# Designing a minibinder for ribonuclease P protein

The target is the protein component of ribonuclease P from Flavobacteriaceae.

Target sequence: MKLTLGRNKKLKSKKATDQLFSSGSSMRKGPLRVVYFIESQGGEHQIGVSVGKRFFKSAVDRNRIKRLMRESYRLHQELLPVSEAVHLKAMFIYQSGKMPDYDYIESLTKKLLKELTKKVAS

Starting binder sequence: EEDEEELFDKLSEEDQEDFILYLLRSFGGAKAVKLALGDFEFINGDDDEDPELSEEVTAKMRKEFKKYAKELLQ

Co-folded model of the target and the binder:
């Protein structure tokens, strides 16, 4: 069976795209991006992290950044509480060639979590 | 043959977002993203188990995701 999303690229006009992704989207704070989809079923959020491979060729460097992202989410996950009505499927992506420190990732993560909470509450 | 991560890196930023959204919406959700983008790390929720049916579905899904990424690059 083939995936038919190639034909669905014809729906990438701004209007059609906005309607297709009304319950999901992306947000960015500096080099930290989150792509998410909201499920109409309560439960634990599904959260992942990734680092742009084109920016960091070294797996050691990417793993270090992912560890900073994981720790930042872990320490601030209360900003995005569990809901009985919905849950998120979300991927945080770091896309910059500059190696971040923890405080930077933490600041960006907190900002994104606060914005995601507004989307879940809506 | 290019793997899924190499194909993903060639996509525009907008197409990367569309591809991730597709993976999040498809069967498996975060697991589908992990399968297609091997540098993904799942940090919340349950994906610690690796059932045999999941491996078979995994292979099929990786093949279909690769086709999708190639169509976006055309």
């Amino acid at each position: 069976m083939k995936l038919t999303l190639g034909r669905n690229k014809k729906l990438k006009s701004k209007k059609a795209t906005d309607q297709l992704f009304s319950s999901g989207s992306s947000m960015r704070k500096g080099p930290l991006r989150v792509v998410y989809f909201i499920e109409s079923q309560g439960g634990e959020h599904q959260i992942g992290v990734s680092v742009g491979k084109r920016f960091f060729k070294s797996a050691v460097d990417r793993n270090r950044i992912k560890r900073l992202m994981r720790e930042s989410y872990r320490l601030h996950q209360e900003l995005l509480p569990v809901s009985e009505a919905v849950h998120l499927k979300a991927m945080f992506i770091y896309q910059s060639g500059k190696m971040p420190d923890y405080d930077y990732i933490e600041s960006l993560t907190k900002k994104l979590l606060k914005e995601l909470t507004k989307k879940v509450a809506s | 043959e290019e793997d899924e991560e190499e194909l993903f890196d060639k996509l525009s930023e907008e197409d990367q977002e569309d591809f991730i959204l597709y993976l999040l919406r498809s069967f498996g959700g975060a697991k589908a993203v992990k399968l297609a983008l091997g540098d993904f790390e799942f940090i919340n929720g349950d994906d610690d188990e690796d059932p045999e049916l999941s491996e078979e579905v995994t292979a099929k899904m990786r093949k279909e995701f690769k086709k999708y990424a190639k169509e976006l690059l055309q």

All structures and binding effects here are a prediction model's plausible estimates, not measurements.

## p.Glu17Leu + p.Gly45Glu

Q: Binder Glu17, in helix 2, hydrogen-bonds to target Ser26, while loop residue Gly45 grazes target Glu44 and His45. What happens with leucine and glutamate, respectively?

A: Predicted binding is weaker, so the starting design remains the running best. The variant cannot be placed reliably on the target, leaving the cause uncertain.

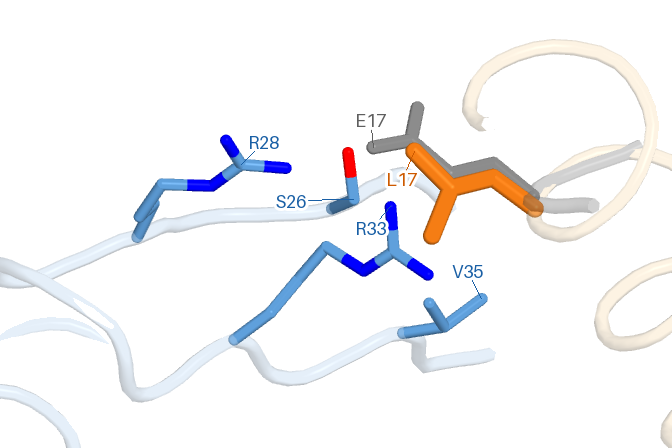
The p.Glu17Leu change, overlaid on the earlier pose, with the old side chain gray, the new one orange, and target Ser26, Arg28, Arg33 and Val35 blue. Each close-up shows one of several predicted models, with close polar atoms joined by dashes; the text counts only contacts that most of the models share.

## p.Ala30Leu + p.Asn44His

Q: Binder Ala30, in helix 3, just reaches target Gln46. Strand residue Asn44 contacts target Ile47 and Tyr73 and hydrogen-bonds to the His45 backbone. How do leucine and histidine fare?

A: Predicted binding is much stronger, and both changes are kept. Leu30 rests against target Gln46 and Ile47, while His44 trades the His45 bond for backbone pairing with Ile47. Fuller packing, better strand pairing or both may contribute.

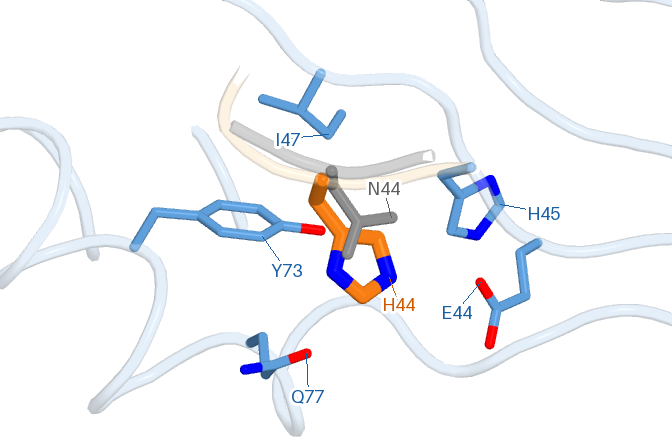
Binder p.Asn44His beside target His45, Ile47 and Tyr73.

## p.Leu11Lys + p.Asp18Glu

Q: The backbone of binder loop residue Leu11 hydrogen-bonds to target Arg54; Asp18, in helix 2, has no consistent partner. What do lysine and glutamate do?

A: The calculation disfavors them. Lys11 only brushes target Arg54, and Glu18 hardly reaches the target's Leu11. Losing the backbone bond may be the cost.

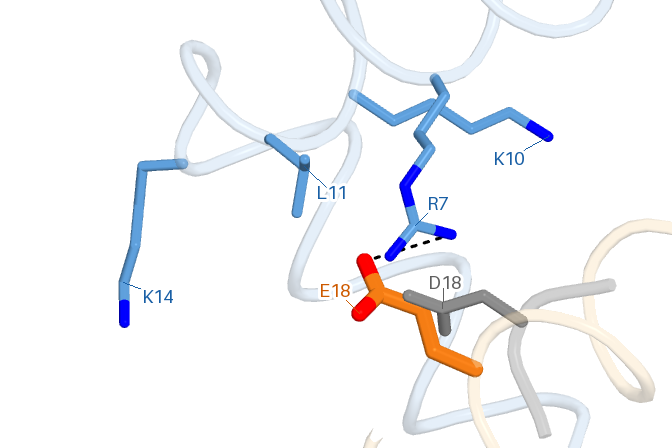
Binder p.Asp18Glu near target Arg7, Lys10, Leu11 and Lys14.

## p.Glu41Ile

Q: Binder strand residue Glu41 pairs backbones with target Val49 and forms a salt bridge with Arg70. What follows from isoleucine here?

A: Predicted binding is reduced. Ile41 keeps the pairing and touches target Lys66, so the missing salt bridge is the likely cause.

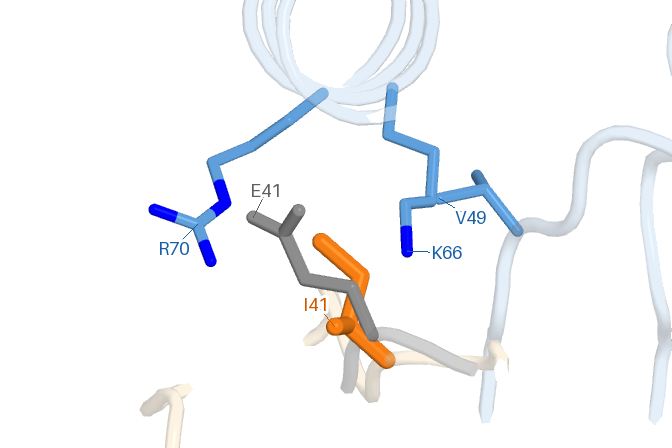
Binder p.Glu41Ile with target Val49, Lys66 and Arg70.

## p.Glu17Ala + p.Leu72Glu

Q: Binder Glu17 now contacts target Ser26 and Val35 and pairs its charge with Arg33. Leu72, in helix 4, has no regular target contact. What about alanine and glutamate?

A: This variant is predicted to bind worse. Ala17 loses the hydrogen bond and salt bridge, a plausible cause, though Glu72 may also matter despite staying off the interface.

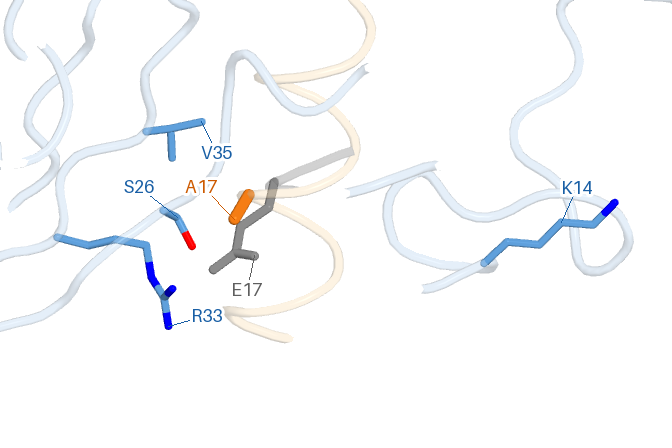
Binder p.Glu17Ala facing target Ser26, Arg33 and Val35.

## p.Thr58Ile

Q: Binder Thr58 sits in helix 4, away from the target. How does isoleucine compare?

A: It is predicted to be deleterious. Ile58 also stays clear of the target, and contact shifts around target Lys53 and Arg54 offer no clear explanation.

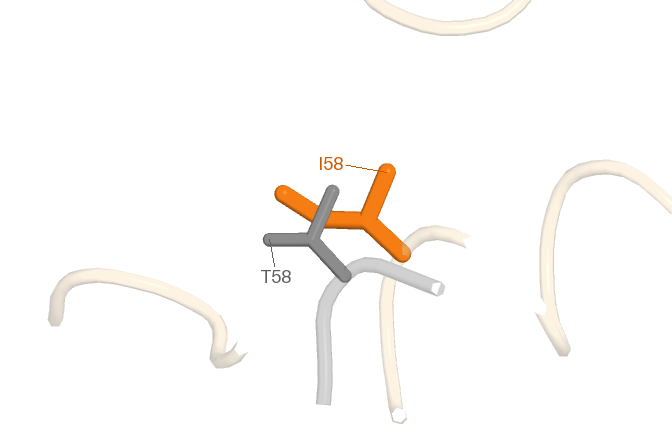
Binder p.Thr58Ile, with no target residue near enough to draw.

## p.Glu5Asp + p.His44Asn

Q: Binder Glu5, in helix 1, forms a salt bridge with target Lys53, and His44 meets target Ile47 and Tyr73. What if they become aspartate and asparagine?

A: Predicted binding is weaker. The binder shifts, Asn44 regains its bond to target His45, and Asp5 touches Lys53 without a salt bridge, which binder Asp3 makes instead. Shorter reach at position 5 may matter, but neither change is isolated.

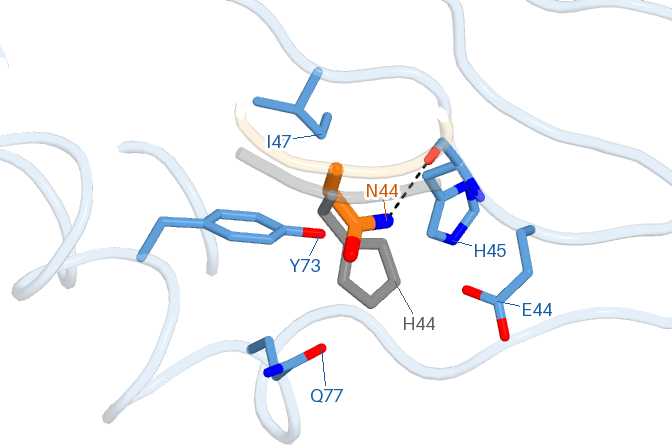
Binder p.His44Asn beside target His45, Ile47 and Tyr73.

## p.Asp39Arg + p.Phe42Asn

Q: Binder loop residue Asp39 forms salt bridges with target Arg62 and Lys66; strand residue Phe42 skims target Ile47 and Gly48. How do arginine and asparagine fare?

A: They are strongly disfavored by the calculation. Arg39 hydrogen-bonds to target Ser50, but the salt bridges vanish and the binder moves; Asn42 stays marginal. Repulsion between Arg39 and this basic patch is a likely contributor.

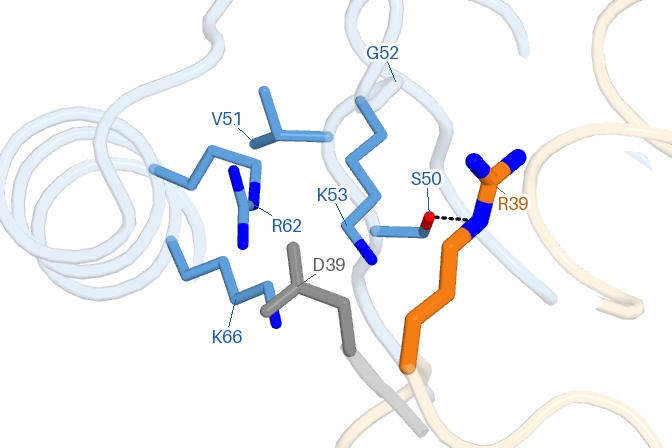
Binder p.Asp39Arg among target Ser50, Lys53, Arg62 and Lys66.

## p.Ile20Asp

Q: Binder Ile20, in helix 2, lies against target Val35 and Met91. What does aspartate do there?

A: Predicted binding is greatly reduced, and no dependable docking emerges. Burying a charge against this hydrophobic surface is probably too costly.

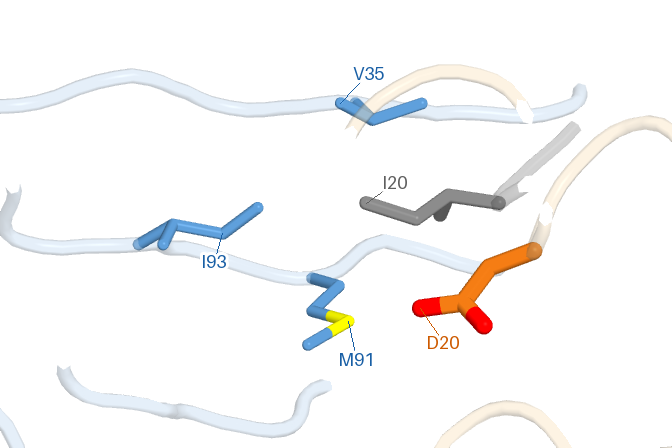
Binder p.Ile20Asp, overlaid on the earlier pose, with target Val35, Met91 and Ile93.

## p.Glu5Gln + p.Phe40Tyr

Q: Binder Glu5 pairs with target Lys53, and loop residue Phe40 covers target Gly48 and Met91. What happens with glutamine and tyrosine?

A: The variant is predicted to bind much worse. Gln5 scarcely touches target Lys53, whereas Tyr40 keeps the ring's contacts. The lost charge may be responsible, though the added hydroxyl could also fit poorly.

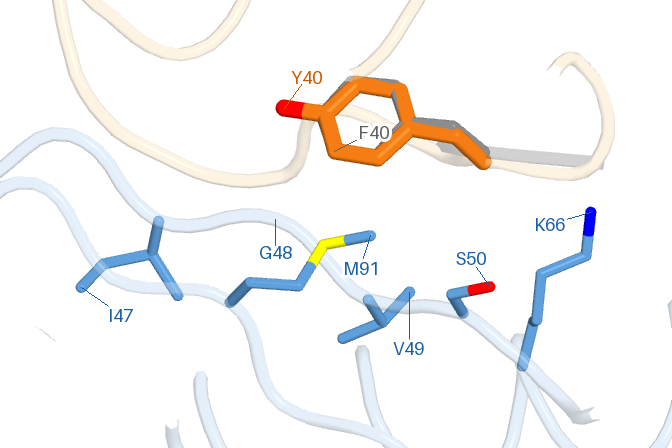
Binder p.Phe40Tyr near target Gly48, Val49 and Met91.

## p.Asp9Glu

Q: Binder Asp9, in helix 1, hydrogen-bonds through its backbone to target Arg54. What is the effect of glutamate?

A: Predicted binding is improved, making this the running best. Glu9 keeps that bond, lies against target Lys53 and hydrogen-bonds to the Lys53 and Arg54 backbone. The extra methylene probably brings the carboxylate within reach of this loop.

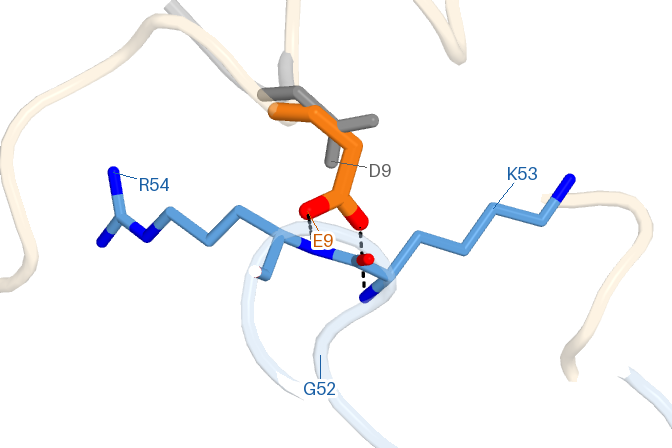
Binder p.Asp9Glu beside target Gly52, Lys53 and Arg54.

## p.Glu9Asp + p.His44Asn

Q: Binder Glu9 engages target Lys53 and Arg54, and His44 now also hydrogen-bonds to target Glu44. What if both revert to their starting residues?

A: The calculation disfavors the pair. Asp9 retains only its backbone bond, and Asn44 bonds to target His45 instead of Glu44. Given the previous variant, shortening residue 9 probably explains at least part of the loss.

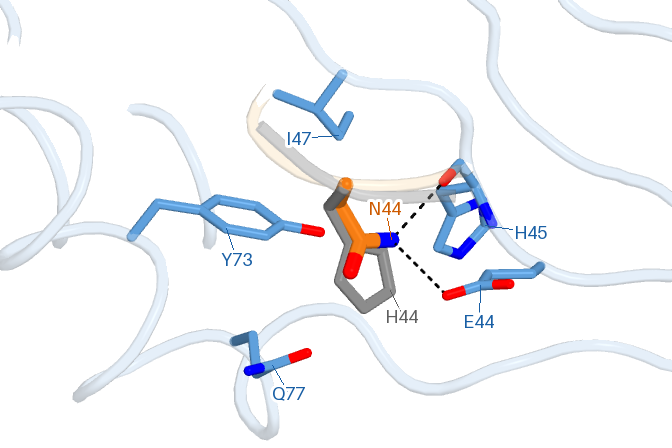
Binder p.His44Asn with target Glu44, His45, Ile47 and Tyr73.

## p.Glu14Val + p.Ile43Trp

Q: Binder Glu14, in helix 2, lacks a regular partner, while strand residue Ile43 nestles among target Ile47, Val49, Arg70 and Tyr73. How do valine and tryptophan compare?

A: Predicted binding is much weaker. Trp43 keeps its backbone pairing and reaches target Arg74, but stops packing against Ile47 and Val49, suggesting it is too bulky. Val14 stays off the interface, though its influence cannot be excluded.

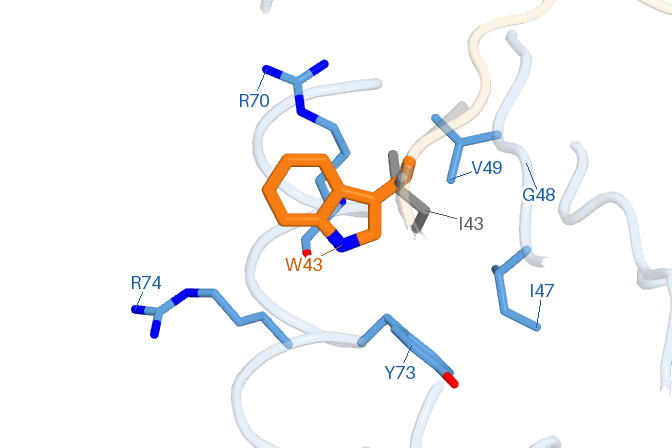
Binder p.Ile43Trp among target Ile47, Val49, Arg70, Tyr73 and Arg74.

## p.His44Ser

Q: Binder His44 contacts target Glu44, Ile47 and Tyr73. What does serine do?

A: It is predicted to be roughly neutral, and histidine stays. Ser44 loses the bond to target Glu44 but preserves the backbone pairing and packing, suggesting the ring is dispensable.

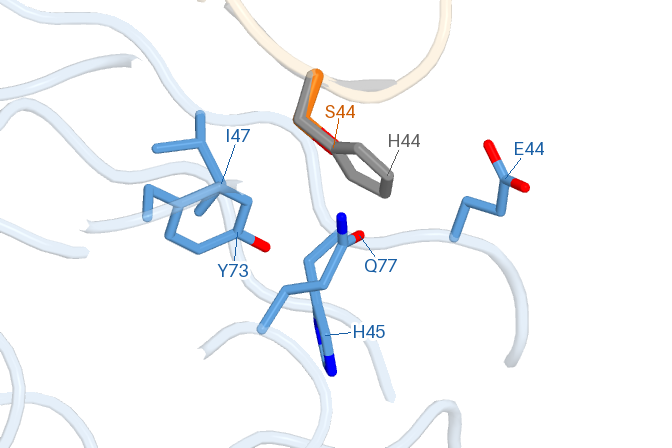
Binder p.His44Ser beside target Glu44, Ile47 and Tyr73.

## p.Glu5Arg

Q: Binder Glu5 still forms its salt bridge with target Lys53. What about arginine?

A: Predicted binding is sharply reduced. Arg5 touches target Lys53 but sets like charges together. All replacements tried here lose this salt bridge, which points to its importance.

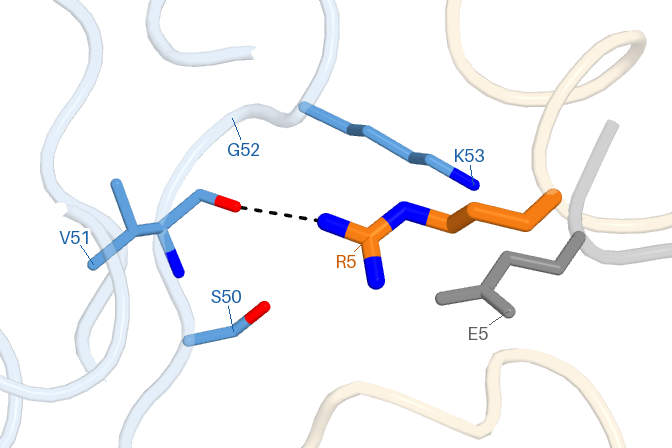
Binder p.Glu5Arg near target Gly52 and Lys53.

## p.Leu72Asp

Q: Binder Leu72 makes no lasting target contact. How does aspartate fare?

A: It is predicted to be strongly deleterious. Asp72 merely grazes target Lys12, while contacts shift elsewhere, including loss of binder Leu11's bond to target Arg54. The earlier variant containing Glu72 is also disfavored, so an acid here may disturb the binder's own packing.

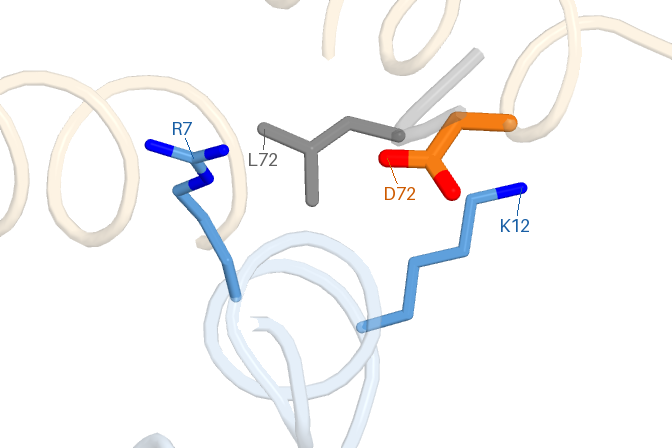
Binder p.Leu72Asp with target Arg7 and Lys12.

## p.Glu17Lys + p.Ile20Met

Q: Binder Glu17 bonds to target Ser26 and Arg33, and Ile20 meets target Val35, Met91 and Ile93. What follows from lysine and methionine?

A: This variant is predicted to bind far worse. Lys17 retains only packing against target Ser26, and Met20 loses Ile93. Reversing the charge beside target Arg33 probably hurts, though the changes cannot be separated.

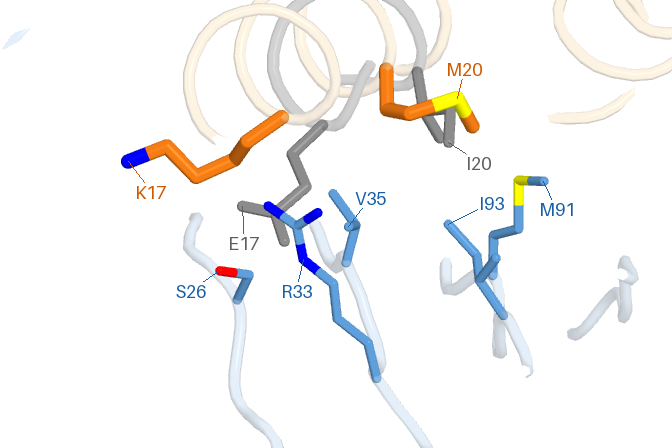
Binder p.Glu17Lys + p.Ile20Met facing target Ser26, Arg33, Val35, Met91 and Ile93.

## p.Leu24Val + p.Asp46Glu

Q: Binder Leu24, in helix 2, touches target Val35, Tyr36, Phe37 and Lys89; loop residue Asp46 has no consistent partner. What do valine and glutamate do?

A: Predicted binding is stronger, and both changes are kept. Val24 contacts only target Phe37, and Glu46 remains unengaged. Among other shifts, binder Leu30 gains target Lys89, and binder Asp39 bonds to the target's Val51 backbone. A smaller residue 24 may let the binder settle differently, but the contacts leave the cause open.

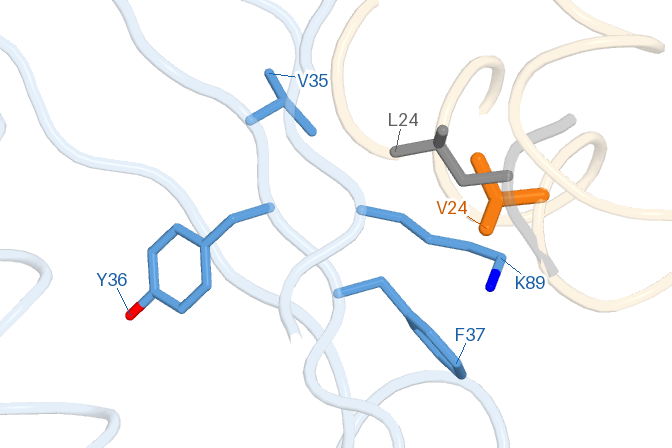
Binder p.Leu24Val beside target Val35, Tyr36, Phe37 and Lys89.

## The final design

The overall best carries p.Asp9Glu + p.Leu24Val + p.Ala30Leu + p.Asn44His + p.Asp46Glu. It is predicted to bind far better than the start, with a confidently modelled interface.

Final sequence: EEDEEELFEKLSEEDQEDFILYLVRSFGGLKAVKLALGDFEFIHGEDDEDPELSEEVTAKMRKEFKKYAKELLQ

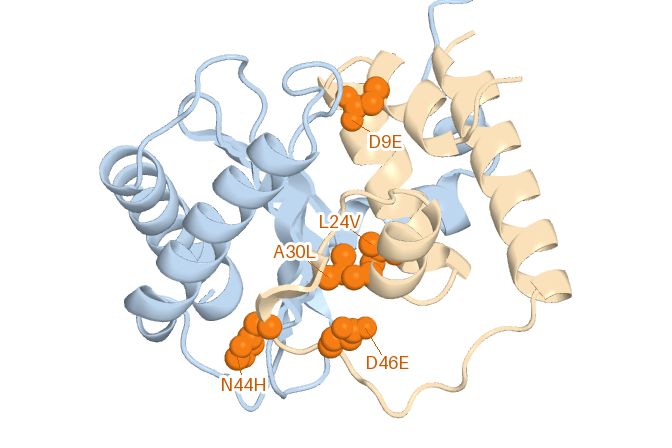
The final complex, with the target pale blue, the binder pale orange and side chains that differ from the start as orange spheres.

## What this target wants from a binder

The predictions favor acidic binder residues facing the target's basic ones: Glu5 with Lys53, Glu17 with Arg33, Asp39 with Arg62 and Lys66, and Glu41 with Arg70. Reach also appears to count, since binder Glu9 bonds to the target's backbone at Lys53 and Arg54.

They also favor well-fitted hydrophobic side chains: binder Ile20 against target Val35 and Met91, and binder Ile43 against target Ile47, Val49 and Tyr73. The binder's strand pairs backbones with target Ile47 and Val49, with histidine or serine serving about equally at position 44. Evidence for binder positions 17, 24, 30, 39 and 43 comes only from combined changes, so it is less certain.

The calculations argue against removing or reversing the binder's interface acids, burying a charge at position 20, and probably crowding position 43. They also disfavor isoleucine at 58 and aspartate at 72, so positions outside the interface are not automatically free to change.